The target is a putative acetyltransferase from Alphaproteobacteria.

Target sequence: MKMPLHIRPLARDDYRAVGRIFFYAIHEGTKGIYSDQQRRAWGSEAIELDRWKARLDHLNGFIAEINHEPVGFFTIDREGYLDLAFVLPSVARMGVGQALLKNVEQWAKDNGATQLTTDASLVAWPFFLKNGWHVTNEEHVERNGVTLTRYKMQKSVR

Starting minibinder sequence: SRARYIRPNLSPAGQERAQELFDEVTAKIADIQARIEAAEASGDEDLADELLLQLGRAQLVQGLLKSFLENKPVDLDFLMSPRNRAIYDELKAL

Backbone model:
């Protein structure tokens, strides 16, 4: 009895799931790549549910479920900017990220975007490369006193 | 705070050299993409993953050279990379 992967539009009531996925993807899913201080600077000290509840009113995207459990979410805006892309470590090698990516890419294309862009983390940029995005720049940004490397990436959609 | 960017302001010889390097890396990217496709078709996932990282690094060089050719500001922190600095120094010497 194996429930298939289900992708659905992100909804306002998903704020708890989104907050949890974001927190654990950063704190659990980047061990060995980011320091504890970097993870705290990026993912905060705790799941900030009130901030996520407020934020979801302004986000478009998709959420992935397995056995009715949210396991990942990606966001995209109408200009084609992919702001958030997170999958729980427990399902990282099950094609969840690729399925979410296809959904946000198609949504942006359907909404008139001709180019997609993102700022990918050290963990995420190989995933984007594998899915046909290319890197245009490397950045070192300061966040809460810590320097984080990220990559500006883009993909044309037709 | 202080400006962290510089304009390349390449000489005509520097611009010509930058165009040569840009064309070379563009061809290298196409070659790497073809090799990724071949590695995936043969099921060699370790090679494909290695080539993806090579692709990303080549794309960074291509982007740097494009910025030089367009005389766009370049982040000084990006020039702290030995690879990027060597390219910049070569182009500025011309």
């Amino acid at each position: 009895m194996k429930m298939p992967l289900h992708i659905r539009p992100l909804a306002r009531d998903d704020y708890r799931a989104v907050g949890r996925i974001f927190f654990y993807a950063i704190h659990e899913g980047t061990k060995g790549i980011y320091s504890d201080q970097q993870r705290r600077a990026w993912g905060s000290e705790a799941i900030e549910l009130d901030r996520w509840k407020a934020r979801l009113d302004h986000l478009n995207g998709f959420i992935a479920e397995i056995n009715h459990e949210p396991v990942g979410f990606f966001t995209i805006d109408r200009e084609g900017y992919l702001d958030l892309a997170f999958v729980l470590p427990s399902v990282a090698r099950m094609g969840v990220g690729q399925a979410l990516l296809k959904n946000v890419e198609q949504w942006a294309k359907d909404n008139g975007a001709t180019q997609l862009t993102t700022d990918a983390s050290l963990v995420a940029w190989p995933f984007f490369l594998k899915n046909g995005w290319h890197v245009t720049n490397e950045e070192h940004v300061e966040r809460n006193g810590v320097t984080l490397t990220r990559y500006k990436m883009q993909k044309s959609v037709r | 705070s202080r400006a962290r960017y510089i304009r390349p302001n390449l000489s005509p010889a520097g611009q010509e050299r930058a165009q040569e390097l840009f064309d070379e890396v563009t061809a290298k990217i196409a070659d790497i993409q073809a090799r990724i496709e071949a590695a995936e078709a043969s099921g060699d996932e370790d090679l494909a993953d290695e080539l993806l990282l090579q692709l990303g690094r080549a794309q960074l060089v291509q982007g740097l050279l494009k910025s030089f050719l367009e005389n766009k500001p370049v982040d000084l922190d990006f020039l702290m990379s030995p690879r990027n600095r060597a390219i910049y120094d070569e182009l500025k010497a011309l």

The structures here are modeled and the outcomes computed rather than measured, so read every effect on binding as a prediction.

Round 1 puts G56T into helix 2 of the binder, and the variant scores far below the starting design, which serves as the baseline. G56 makes only glancing contact with the target's W125, L129 and V135. With threonine there, the model cannot place the binder reliably. Glycine probably lets the helix lie close to this hydrophobic patch, leaving too little room for a branched side chain.

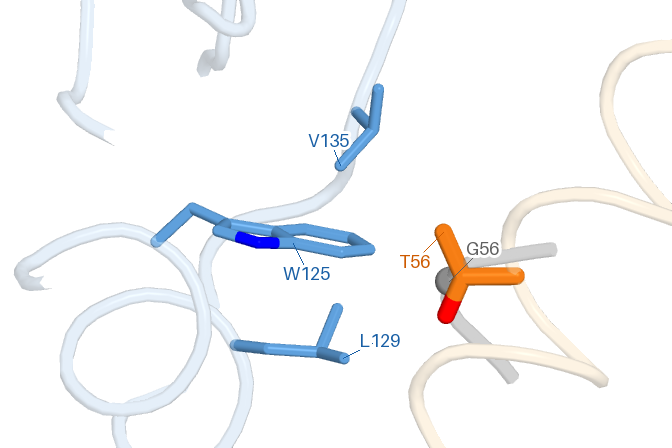
G56T beside target W125, L129 and V135, with the old residue in gray, the new side chain in orange and target residues in blue. Here and below, any dashes link polar atoms that lie close in one sampled model; the text follows the consensus of the predictions, so the two can differ.

Round 2 tries L52E, one turn earlier on the same helix, and it is predicted to be very harmful. Leucine rests against target L129 and K130, while the glutamate variant has no dependable binding mode. Glutamate could in principle pair with the lysine, but trading a nonpolar surface for a charge next to L129 likely costs more than that would return.

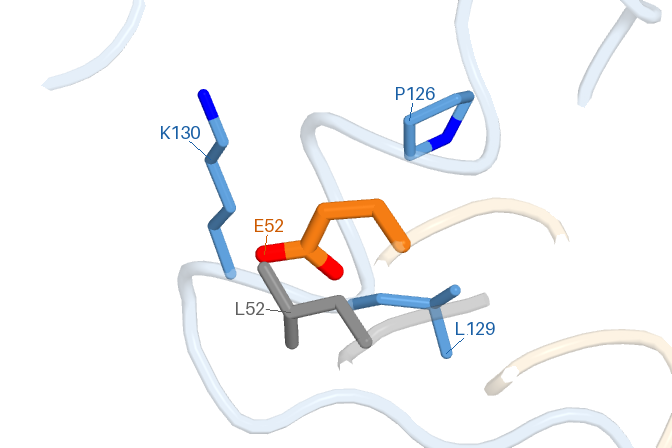
L52E with target P126, L129 and K130.

In round 3, Q59H in helix 2 underperforms badly in silico. Q59 lies against target H134 and V135 and forms a hydrogen bond to the V135 backbone. The histidine variant yields no trustworthy complex. Histidine can form hydrogen bonds too, but its rigid ring may not put a polar atom where the glutamine amide reaches.

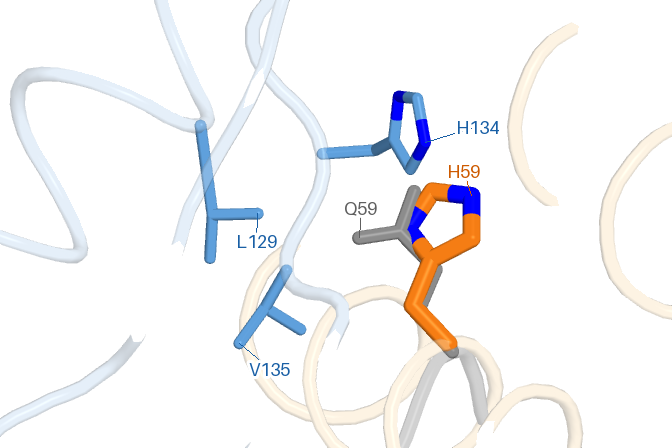
Q59H laid onto the baseline's pose, near target L129, H134 and V135.

Round 4 makes Q59L, which by the model is much less likely to bind than the baseline. Leucine is roughly the size of glutamine, but its side chain cannot form the hydrogen bond to target V135, and the binder's placement again becomes uncertain. Together with the histidine result, this suggests that the position needs both polarity and a particular geometry.

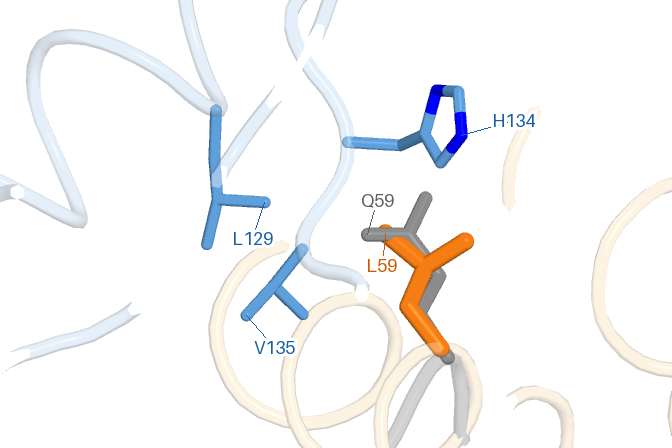
Q59L superimposed on the baseline's pose, with target L129, H134 and V135.

G56N, in round 5, scores far below the baseline. The light contact between glycine and target W125, L129 and V135 gives way to a complex the model cannot settle on. Asparagine lacks threonine's beta branch, so branching alone is an unlikely explanation. Both residues add volume and polar atoms against a nonpolar patch.

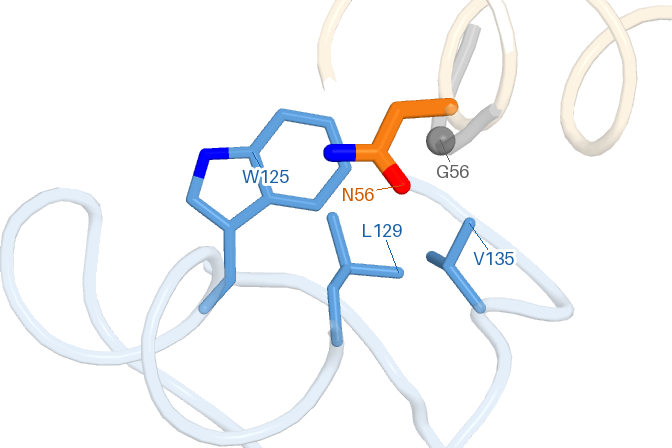
G56N overlaid on the baseline's pose, facing target W125, L129 and V135.

Round 6 moves to helix 1 with F22Y, which is predicted to be harmless but no improvement. Neither ring keeps a contact with the target, so the added hydroxyl has no obvious partner there. Elsewhere, binder F78 picks up contact with target N137, to no evident benefit. The baseline remains the starting design.

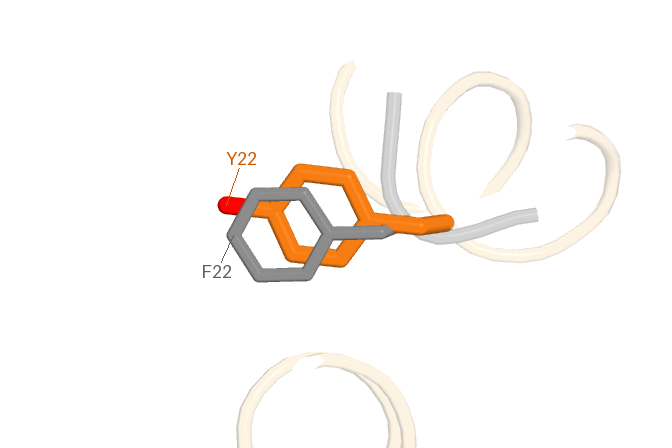
F22Y, with no target residue near enough to be drawn.

In round 7, L52Y outperforms the baseline in silico and is carried forward. Tyrosine sits against the same target residues as leucine did, L129 and K130, and binder D49 now forms a salt bridge with K130. The ring may give the leucine and the lysine's hydrocarbon stem a broader surface while helping to orient the lysine toward D49. Across leucine, glutamate and tyrosine, nonpolar surface seems to be what matters here.

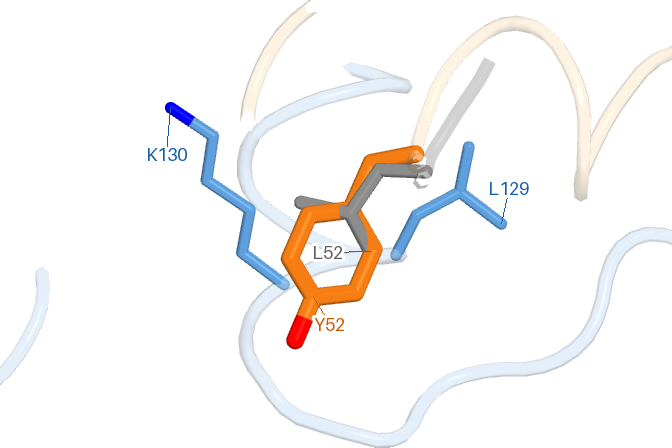
L52Y next to target L129 and K130.

Round 8 adds L60A in helix 2. It is predicted to be very helpful, and the baseline now carries both L52Y and L60A. Leucine contacts target V135, N137, E138 and Y151, whereas alanine keeps firm contact only with N137.

The binder also shifts on the target. Its D77 gains a backbone-to-backbone hydrogen bond with target H140, and its F78 meets target E139, although D77 also ends up near the like charge of E139. A plausible reading is that leucine props the two surfaces apart and alanine lets helix 3 settle against the strand. A residue with many contacts can still be in the way.

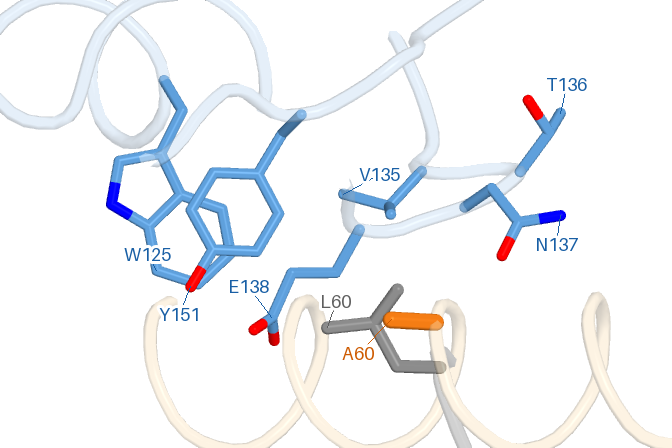
L60A among target W125, V135, T136, N137, E138 and Y151.

With S67Q in round 9, the design scores about level with the baseline, and the mutation is not kept. Serine, farther along helix 2, has no lasting contact with the target, while the longer glutamine reaches target N137 with a hydrogen bond. That bond may do little more than replace bonds to water.

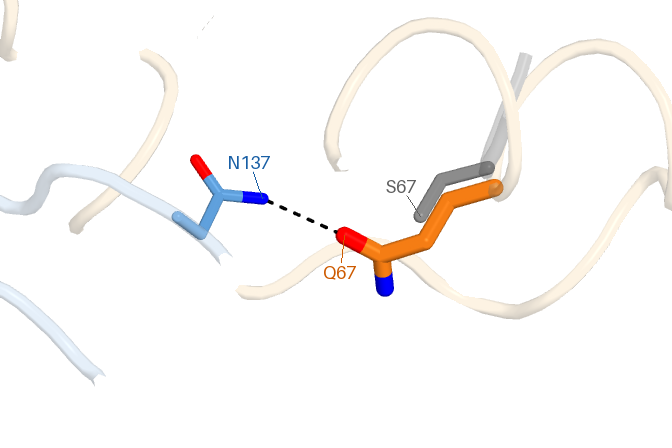
S67Q and target N137.

Round 10 tests P82D in helix 4, and the model rates it less likely to bind. Proline just brushes target H140, and aspartate holds no contact at all. Two neighboring hydrogen bonds also disappear, from binder S81 to target E138 and from binder N84 to the E138 backbone. Proline's rigidity may help keep this stretch in position.

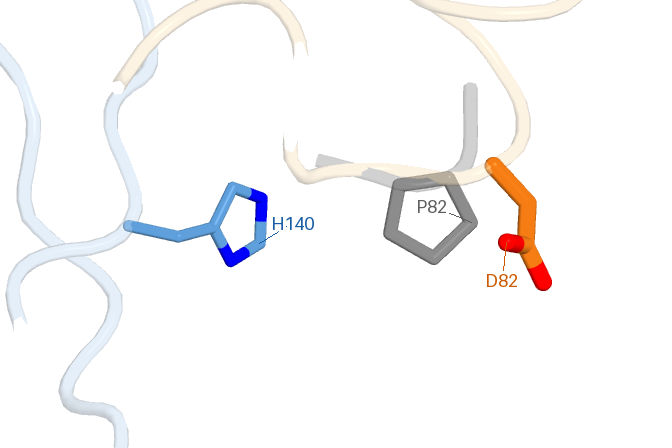
P82D near target H140.

R83Y, next door in helix 4, is predicted in round 11 to be very harmful. Arginine forms a salt bridge with target E138, and tyrosine finds no stable partner in its place. Binder F78 also loses contact with target K152, and binder D75 and D77 no longer sit near target E139. Any relief from that repulsion is apparently outweighed by losing a positive charge facing an acidic strand.

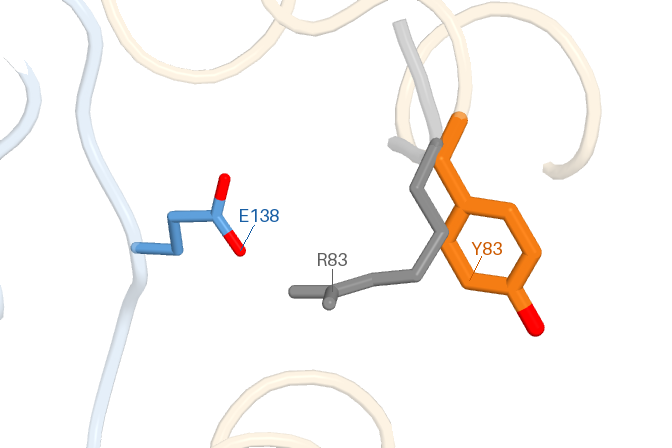
R83Y opposite target E138.

Round 12 tries P82N, which underperforms the baseline in silico. The faint contact with target H140 goes, as do the backbone hydrogen bond from binder D77 to H140 and the contact between binder F78 and target N137. Binder D75 is also no longer close to target E139. Since neutral asparagine suffers as aspartate does, the loss of proline's backbone constraint is a better shared explanation than charge.

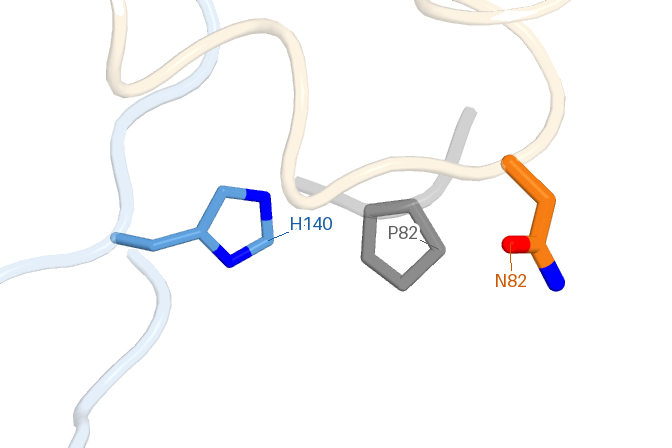
P82N alongside target H140.

Round 13 combines G56W, D77N and P82L, and the result scores far below the baseline. No reliable complex emerges to compare with the old contacts: G56 near target W125, L129 and V135, D77 on target H140 and V141, and P82 at the edge of H140. Tryptophan at position 56 is a natural suspect, given how smaller replacements fare, but the three effects cannot be separated.

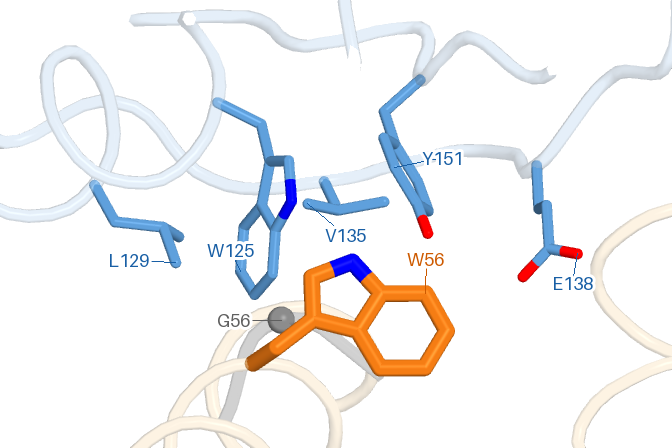
G56W with target W125, L129, V135, E138 and Y151.

Round 14 combines E16A, D77Y and F78E, and the result scores above the baseline, so all three are carried forward. Position 16 in helix 1 has no persistent target contact either way. In helix 3, Y77 keeps the backbone hydrogen bond to target H140 and the contact with V141, and it lies against E139 and H140 without aspartate's charge repulsion. E78 gives up phenylalanine's contacts with target E139 and K152 but stays on N137 and adds a hydrogen bond to it.

Meanwhile, binder S81 and N84 lose their hydrogen bonds to target E138, so those seem dispensable in this setting. Replacing repulsion with aromatic packing is an appealing explanation for the gain, but no variant isolates any of the three mutations.

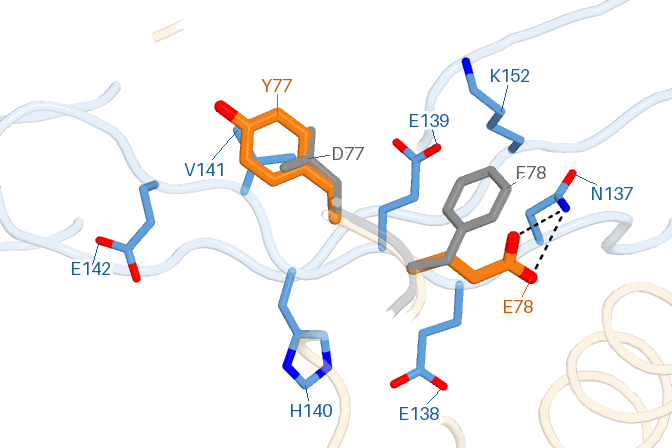
D77Y and F78E along target N137, E138, E139, H140, V141, E142 and K152.

In round 15, S81A in the loop before helix 4 is predicted to be harmless, with no gain, and the baseline keeps its serine. Serine contacts target H140, and alanine contacts both H140 and E138. Binder N84 regains its hydrogen bond to the E138 backbone while binder R83 loses its salt bridge, so the changes may cancel.

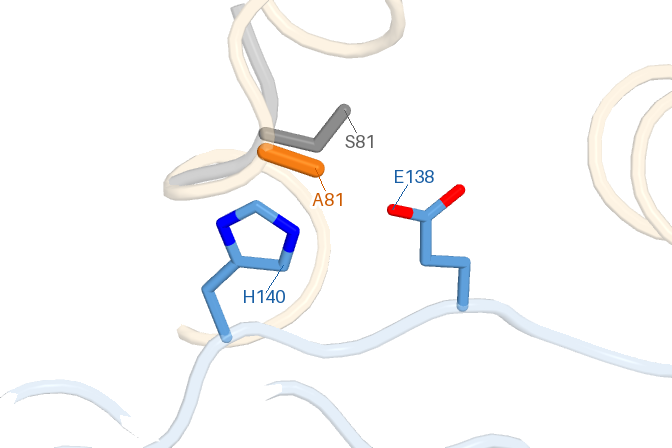
S81A beside target E138 and H140.

Round 16 brings G14A, A60Y and F68L together, and by the model this design is far less likely to bind. In the baseline, neither G14 in helix 1 nor F68 in helix 2 holds a target contact, while A60 skims target V135, T136, N137 and E138. The variant has no well-defined placement. Crowding by tyrosine would fit the advantage of alanine over leucine, though the other two mutations could also disturb the binder's fold.

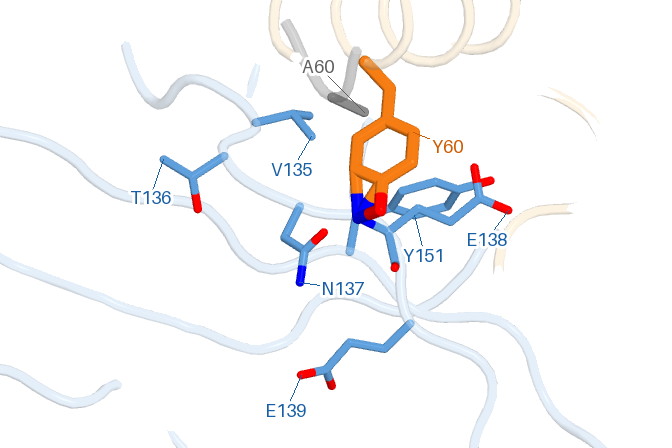
A60Y facing target V135, T136, N137, E138, E139 and Y151.

The best design overall is the one from round 14, carrying E16A, L52Y, L60A, D77Y and F78E. It scores far above the starting design, and its interface is predicted with confidence.

Final sequence: SRARYIRPNLSPAGQARAQELFDEVTAKIADIQARIEAAEASGDEDLADELYLQLGRAQAVQGLLKSFLENKPVDLYELMSPRNRAIYDELKAL

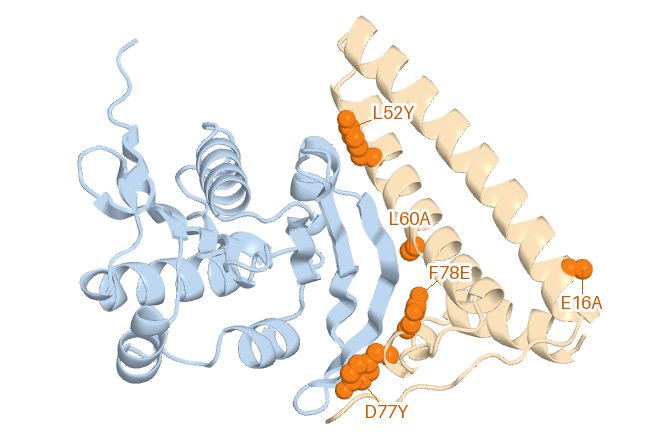
The whole final complex, with the target in pale blue, the binder in pale orange and side chains that differ from the start as orange spheres.

The predictions favor a binder that covers the target's helical patch at W125, P126, L129 and K130 and lies close along the strand from H134 to E142. On the patch, they favor a large, mostly nonpolar side chain at binder position 52, with tyrosine the best of those tried. Beside it, binder L53 rests on W125 and P126, and binder D49 pairs with K130. Helix 2 does best with glycine at 56, alanine at 60 and a glutamine at 59 that bonds to the target's V135 backbone.

Farther along, the favored design has binder Y77 across target E139 to V141 with a backbone hydrogen bond to H140. Binder E78 bonds to target N137, binder M80 meets target E142, and binder S81 touches target H140. Proline is preferred at 82, and arginine at 83 opposite target E138. The predictions argue against added bulk at 56 or 60, a negative charge at 52, and replacing the binder's Q59, P82 or R83.